# Editing an antibody against profilin-2

Our target was profilin-2 from *Dictyostelium discoideum*.

Target sequence: MTWQAYVDNNLLGAGFASAALLGAADGSVWAHSAGFNVAEGKAITALFQKDGAAFATGIHVAGKKYMAIKSDTRSAYGKLGAGGVVCVKTLTCIIVAVYDDKLQPGAAANIAEKLADYLIDNNC

Starting antibody Fv, with VH and VL each numbered sequentially: VH: QVQLVQSGAEVKKPGASVKVSCKASGYTTFLVVEHWVRQAPGQGLEWMGRIAIELGALKYAPRLQDRVTMTRDTSTSTVYMELSSLRSEDTAVYYCARSDFFSDYYWGQGTTVTVSS VL: DVVMTQSPLSLPVTLGQPASISCKSSQSLLYSYRRTRLNWFQQRPGQSPRRLIYEGSNKDSGVPDRFSGSGSGTDFTLKISRVEAEDVGVYYCMQSKRGPYTFGQGTRLEIK

Here is the predicted structure of the unmutated complex.
Amino acid sequence: MTWQAYVDNNLLGAGFASAALLGAADGSVWAHSAGFNVAEGKAITALFQKDGAAFATGIHVAGKKYMAIKSDTRSAYGKLGAGGVVCVKTLTCIIVAVYDDKLQPGAAANIAEKLADYLIDNNC
Amino acid sequence: QVQLVQSGAEVKKPGASVKVSCKASGYTTFLVVEHWVRQAPGQGLEWMGRIAIELGALKYAPRLQDRVTMTRDTSTSTVYMELSSLRSEDTAVYYCARSDFFSDYYWGQGTTVTVSS
Amino acid sequence: DVVMTQSPLSLPVTLGQPASISCKSSQSLLYSYRRTRLNWFQQRPGQSPRRLIYEGSNKDSGVPDRFSGSGSGTDFTLKISRVEAEDVGVYYCMQSKRGPYTFGQGTRLEIK
């Protein structure tokens, strides 16, 4: 299975508007949905260095700034209007998934966190 | 309605190997993990190991890791569990079970393996 | 290995009465994102097991409302509010936090 399949099936197929997987070590983009270009990989990796890091800076993804509503060493959630972003770090990668008003924030978090648990359980 | 269909009962002698198949039908889902669990006559359940089907990632119970091998054939949606160097205490019903992304959990019908001289 | 201890091991119950099964783990089963790696299975006589409860308290699809799971950390309980004849069987808890995954000894529920 390729990293792109997780983006396409488990994130976009579950209702996210845009999604990417980044390498946890360097923030490099391993896979992304069409037109979703995450240039902020390094800054995104830094969000997980300590609890609350995202509250200090906000969460910057694809040229947009999201207001942080959760920030710890595994998870950073942000809001912008009726949508938001869910960022979750695994052992090897970071899930970055943007939702709009078609997906509830709690459902977005649950989907991303379930994918992260699966990857972690399998040493990713 | 996912169905897991296992291969038929086996009678084996000590020292032989057995290979049990588990074929999934009726679903298209992702993040599938297949577990193998056995149950000796009159006893409880013992987890043997599991394979994350898409990744090929394996975990085996340490007591069995030298004798158990799990492999997959994604083209036929089939997983194989092979147990080698069989002993009489390996007599059991062997089950496959699958979990997926949607928190569904399905069991095969069981395969009886009898190890006797 | 994480040891799972069930009590009671034998549970005779009168039809229509409640039943309660305890499961205790030797280590906390709390996992990331507040998930609990505790499952409950039912095995009716002559049948394959069936999962009833995942993540400590979530009922699987098709599981009757009379079943509920509760508890956290190391202490877990499966309850049946009103036992029916079809509930006869053996009930197992299982942890899926650390390999090897381990089951409790089983609790045999019978109608007296």
């Amino acid at each position: 299975m390729t990293w792109q399949a997780y983006v396409d099936n488990n994130l976009l197929g579950a209702g996210f508007a845009s999604a990417a997987l980044l390498g946890a070590a360097d923030g490099s983009v391993w896979a992304h949905s069409a037109g979703f270009n995450v240039a902020e990989g390094k800054a995104i990796t830094a969000l997980f260095q300590k609890d609350g890091a995202a509250f200090a800076t906000g969460i910057h993804v694809a040229g947009k700034k999201y207001m942080a509503i959760k920030s710890d060493t595994r998870s950073a959630y942000g809001k912008l209007g009726a949508g938001g972003v869910v960022c979750v770090k695994t052992l090897t990668c970071i899930i970055v998934a943007v939702y709009d008003d078609k997906l509830q924030p709690g459902a977005a978090a649950n989907i991303a966190e379930k994918l992260a648990d699966y990857l972690i359980d399998n040493n990713c | 309605q996912v169905q897991l269909v296992q291969s038929g009962a086996e009678v084996k002698k000590p020292g032989a190997s057995v290979k049990v198949s588990c074929k999934a039908s009726g679903y298209t889902t992702f993040l599938v993990v297949e577990h193998w669990v056995r149950q000796a006559p009159g006893q409880g359940l013992e987890w043997m190991g599991r394979i994350a089907i898409e990744l090929g990632a394996l975990k085996y119970a340490p007591r069995l890791q030298d004798r158990v091998t799990m492999t997959r054939d994604t083209s036929t949606s089939t997983v194989y569990m092979e147990l080698s160097s069989l002993r009489s205490e390996d007599t059991a019903v062997y089950y496959c079970a699958r979990s997926d992304f949607f928190s569904d959990y399905y069991w095969g019908q069981g395969t009886t393996v009898t190890v006797s001289s | 290995d994480v040891v799972m201890t069930q009590s009671p091991l034998s549970l005779p119950v009168t039809l229509g009465q409640p039943a309660s099964i305890s499961c205790k783990s030797s280590q906390s089963l709390l996992y990331s994102y507040r998930r609990t790696r505790l499952n409950w299975f039912q095995q009716r006589p002559g049948q394959s097991p069936r999962r009833l409860i995942y993540e400590g308290s979530n009922k699987d699809s098709g599981v009757p409302d009379r079943f509920s799971g509760s508890g956290s950390g190391t202490d877990f309980t499966l309850k049946i509010s009103r036992v029916e004849a079809e509930d006869v069987g053996v009930y197992y808890c299982m942890q899926s936090k650390r390999g090897p995954y381990t089951f409790g000894q089983g609790t045999r529920l019978e109608i007296k």

Every structure and binding effect here came from computation, and none was measured.

## 1. VH Ala57→Val

We began in CDR-H2, where VH Ala57 rested against the target's Asn122. With valine, the modelled interface improved slightly, and this variant became the parent, the design on which further edits were made. Valine still touched Asn122, perhaps filling the space a little better, while VH Glu54 left the target's Met1.

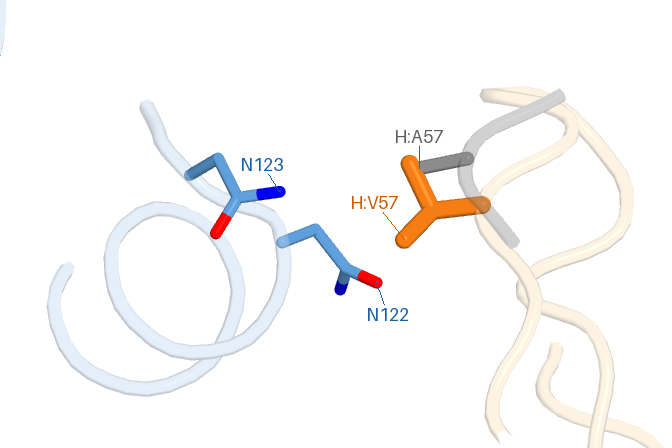
VH Ala57→Val beside target Asn122 and Asn123, with the old side chain gray, the new one orange and target residues blue. These views use one predicted model apiece and draw its polar contacts as dashes; some don't hold up in repeat predictions, and the text doesn't count them.

## 2. VL Tyr33→Asp

Over in CDR-L1, VL Tyr33 lay against the target's Lys70 and Glu113 and hydrogen-bonded to its Asp72. Aspartate reduced predicted binding, so tyrosine stayed. The new carboxylate sat near target Glu113 and Asp117, suggesting repulsion between like charges, and VL Arg35 lost its salt bridge to Asp117.

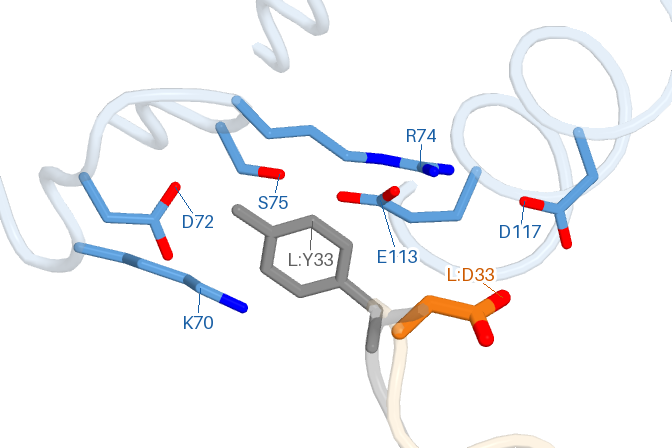
VL Tyr33→Asp near target Lys70, Asp72, Glu113 and Asp117.

## 3. VL Arg37→Ile

In the same loop, VL Arg37 formed a salt bridge with the target's Asp121. What did isoleucine do there? Predicted binding was essentially unchanged, and the parent stood. Isoleucine made no lasting target contact, but VH Phe102 now reached target Asn9 and Asn10. Either the bridge contributed little or shifts elsewhere covered its loss.

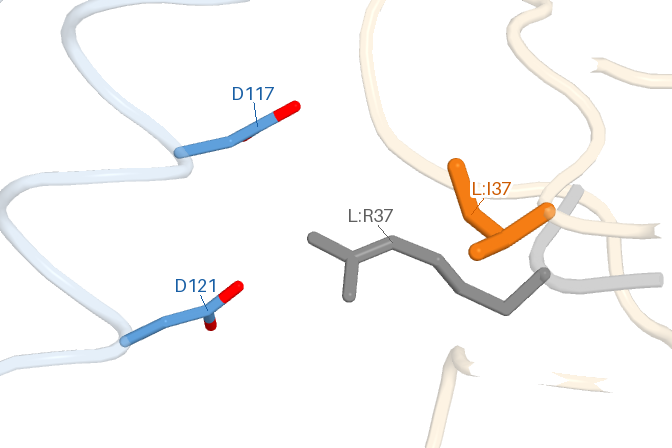
VL Arg37→Ile with target Asp117 and Asp121.

## 4. VL Arg37→Lys

Next, lysine replaced that same partner of target Asp121. The modelled interface held about level, and arginine was retained. Lysine preserved the salt bridge, yet fared much like isoleucine, which suggested a tolerant position.

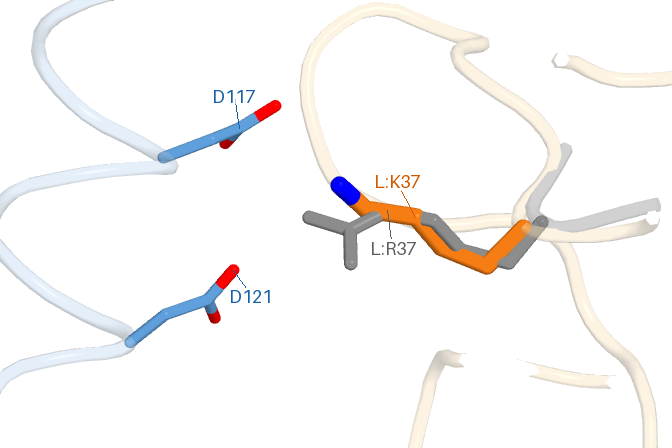
VL Arg37→Lys with target Asp117 and Asp121.

## 5. VH Ala52→Ser + VH Leu55→Met + VL Tyr33→Asp

In CDR-H2, VH Ala52 touched target Tyr118, and VH Leu55 touched target Met1, Tyr118 and Asn122. VL Tyr33 met target Lys70, Asp72 and Glu113. With all three replaced, the modelled interface deteriorated sharply, and the variant was dropped. The antibody could not be placed reliably, leaving no contacts to interpret. The aspartate had already hurt alone, but the share of the VH edits was unknown.

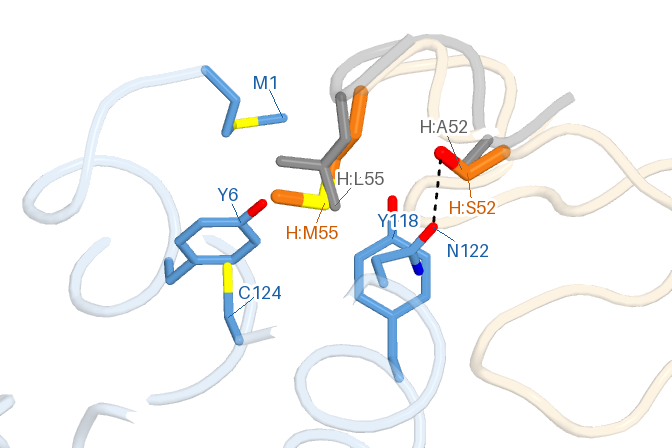
VH Ala52→Ser + VH Leu55→Met among target Met1, Tyr6, Tyr118 and Asn122.

## 6. VH Arg50→Phe

VH Arg50, also in CDR-H2, hydrogen-bonded to the target's Asn122. Phenylalanine was predicted to diminish binding greatly and was not kept. No trustworthy binding arrangement emerged, so we could only infer that a rigid, nonpolar ring was a poor substitute for a flexible, charged hydrogen-bond donor.

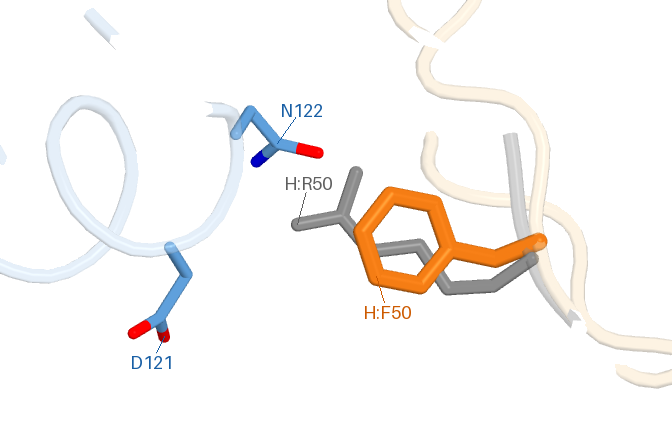
VH Arg50→Phe near target Asp121 and Asn122, with the old binder laid onto the new pose.

## 7. VH Leu31→Asn + VH Ala52→Leu + VL Arg35→Glu

VH Leu31 in CDR-H1 nestled against target Tyr6, Asn10 and Tyr118, the last also touched by VH Ala52. In CDR-L1, VL Arg35 hydrogen-bonded to the target's Asn110, lay along its Lys114 and formed a salt bridge with its Asp117. Predicted binding was severely reduced, and the parent remained. The complex was too uncertain to inspect. A negative charge facing Asp117 was one plausible cause, as were crowding and lost hydrophobic packing around Tyr118.

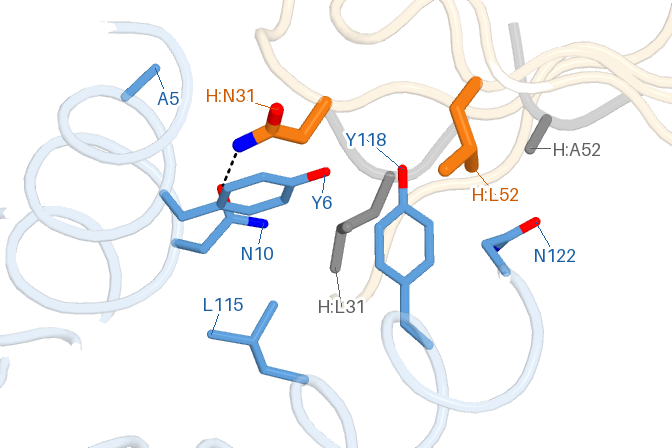
VH Leu31→Asn + VH Ala52→Leu among target Tyr6, Asn10, Tyr118 and Asn122.

## 8. VH Phe101→Tyr

That brought us to CDR-H3, where VH Phe101 leaned on target Ile111, Lys114 and Leu115, its backbone hydrogen-bonded to Lys114. Adding a hydroxyl was predicted to boost binding, and this became the parent. The ring now lay against target Asp117, Tyr118 and Asp121, with a hydrogen bond to Asp121, while VH Phe102 took over Ile111 and Lys114. The gain plausibly came from both the new bond and the repacking.

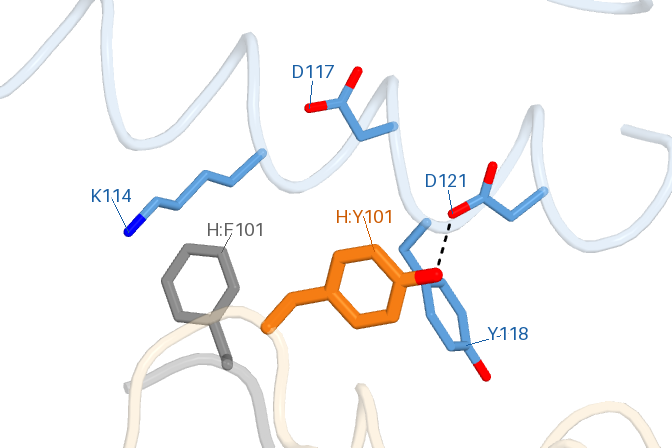
VH Phe101→Tyr near target Lys114, Asp117, Tyr118 and Asp121, with the old binder laid onto the new pose.

## 9. VH Val33→His

Back in CDR-H1, VH Val33 touched the target's Tyr118. Histidine left predicted binding about the same and was not carried forward. It kept that contact and hydrogen-bonded to target Asn122, but losses elsewhere, including the packing of VH Tyr101 against target Asp121, may have offset this.

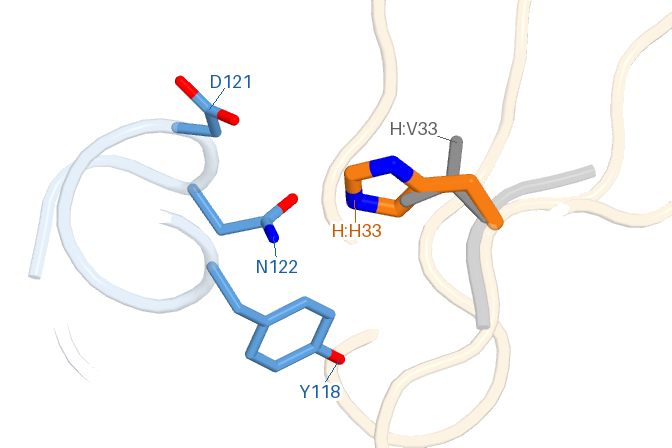
VH Val33→His beside target Tyr118, Asp121 and Asn122.

## 10. VH Leu31→Gln

In this parent, VH Leu31 sat among target Tyr6, Asn10, Leu115 and Tyr118. The modelled interface deteriorated with glutamine, so the edit was discarded. Glutamine gained a hydrogen bond to Asn10 but lost touch with Tyr6. Probably that bond did not repay the cost of taking a polar amide out of water into largely hydrophobic surroundings.

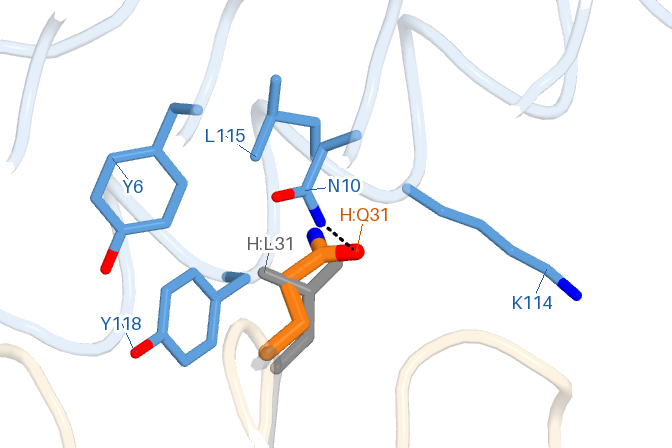
VH Leu31→Gln among target Tyr6, Asn10, Leu115 and Tyr118.

## 11. VH Phe30→Tyr + VH Leu31→Ala + VH Phe102→Leu

Here the same leucine changed along with its neighbor VH Phe30, which touched target Met1 and Asn9, and VH Phe102, which touched target Ile111 and Lys114. Predicted binding was improved, and all three edits entered the parent.

VH Tyr30 now lay on target Ala5 and Tyr6, VH Ala31 touched only target Tyr118, and VH Leu102 kept its predecessor's partners. Meanwhile, VH Tyr101 traded its hydrogen bond with target Asp121 for one to the backbone of target Asn10. Smaller side chains may have let the loops settle differently, though no single edit could be credited.

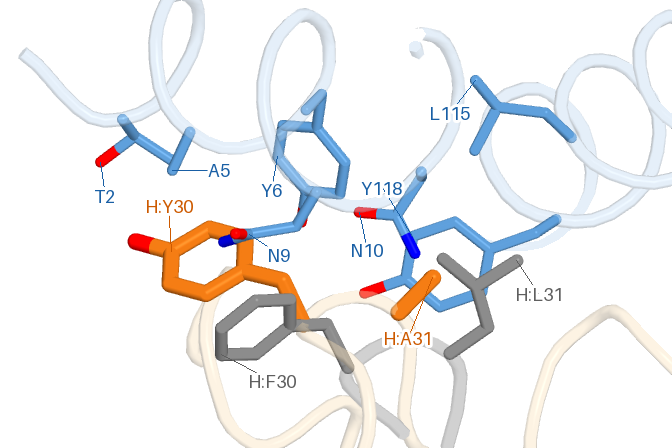
VH Phe30→Tyr + VH Leu31→Ala near target Ala5, Tyr6, Asn9, Asn10 and Tyr118.

## 12. VL Tyr31→Arg

In CDR-L1, VL Tyr31 rested on the target's Asp117 and hydrogen-bonded to its Asp121. With arginine, predicted binding was much the same, and tyrosine stayed. Arginine formed a salt bridge to Asp121 but gave up the packing on Asp117, apparently an even exchange.

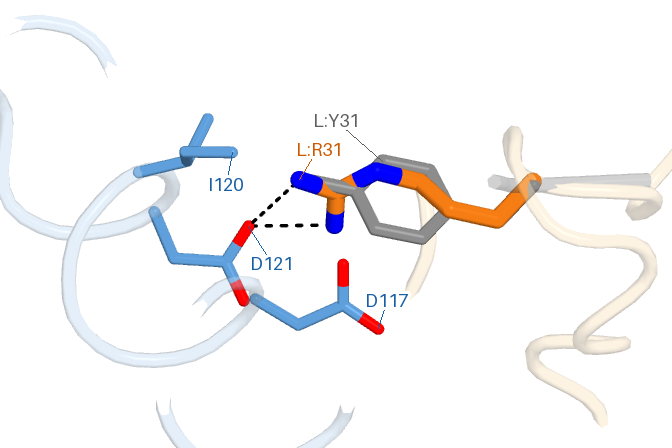
VL Tyr31→Arg beside target Asp117, Ile120 and Asp121.

## 13. VL Arg35→Phe

VL Arg35 now lay against target Lys114 and Asp117, with a salt bridge to the latter. What did an aromatic ring do in its place? The modelled interface improved, giving us a new parent. Phenylalanine spread across target Asn110, Glu113 and Lys114, and VL Arg34 also reached Glu113. Covering the hydrocarbon portions of those side chains seemed to be worth more than the salt bridge.

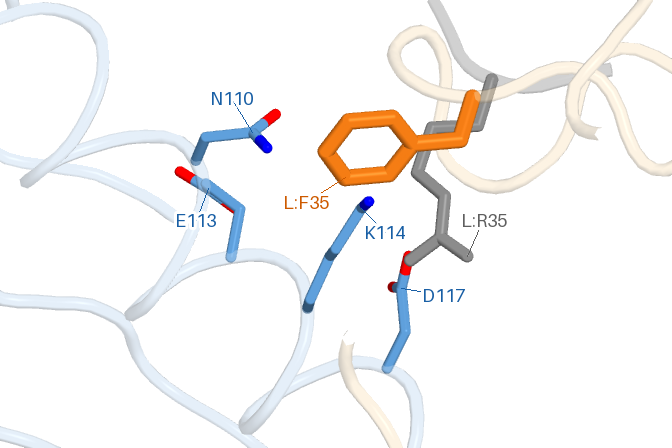
VL Arg35→Phe among target Asn110, Glu113, Lys114 and Asp117.

## 14. VH Ser103→Leu

VH Ser103 in CDR-H3 only grazed the target's Lys114. Leucine made no appreciable difference to predicted binding and was set aside. It too merely brushed Lys114, so the position probably lay too far out for added bulk to help.

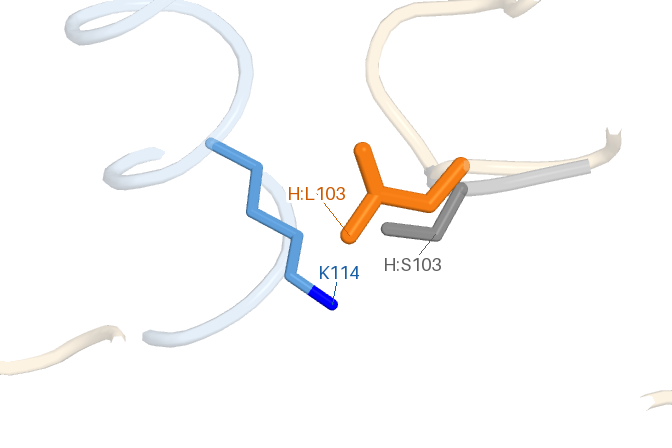
VH Ser103→Leu near target Lys114.

## The resulting design and its lessons

The best design was variant 13, whose predicted binding was far better than at the start and whose interface was modelled with confidence. It carried VH Phe30→Tyr + VH Leu31→Ala + VH Ala57→Val + VH Phe101→Tyr + VH Phe102→Leu + VL Arg35→Phe.

Final sequence: VH: QVQLVQSGAEVKKPGASVKVSCKASGYTTYAVVEHWVRQAPGQGLEWMGRIAIELGVLKYAPRLQDRVTMTRDTSTSTVYMELSSLRSEDTAVYYCARSDYLSDYYWGQGTTVTVSS VL: DVVMTQSPLSLPVTLGQPASISCKSSQSLLYSYRFTRLNWFQQRPGQSPRRLIYEGSNKDSGVPDRFSGSGSGTDFTLKISRVEAEDVGVYYCMQSKRGPYTFGQGTRLEIK

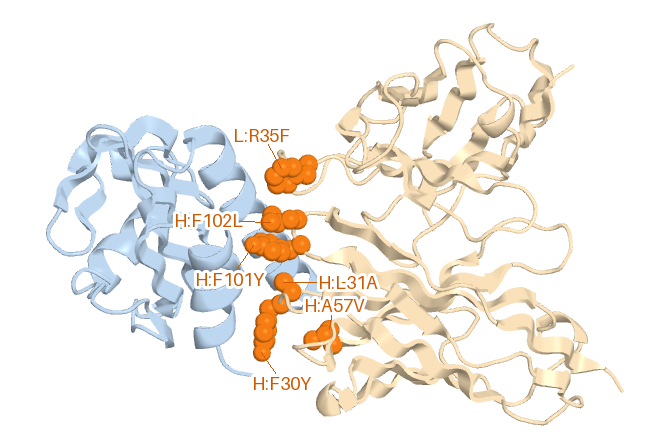
The whole final complex, with the target pale blue, the binder pale orange and side chains that differ from the start as orange spheres.

So what did this target want? The predictions favored aromatic and nonpolar cover along its helix from Asn110 to Asn122. VL Phe35 and VH Leu102 covered the stretch around target Lys114, while VH Ala31, Val33, Ala52, Leu55 and Val57 gathered around target Tyr118 and Asn122. Tyrosine was preferred to phenylalanine at VH 101, where it ultimately linked that helix to target Asn10. VH Tyr30, Ala31 and Leu102 were supported only as a set.

Among polar contacts, the predictions most clearly favored keeping VH Arg50 as a donor to target Asn122. VL Tyr31, VL Ser32, VL Arg37 and VH Lys59 supplied polar partners around target Asp117 and Asp121, although a salt bridge from VL 31 or VL 37 brought no clear advantage. The choices to avoid, by these predictions, were phenylalanine at VH 50, a polar amide at VH 31, and negative charge at VL 33, and possibly VL 35, facing the target's Glu113 and Asp117.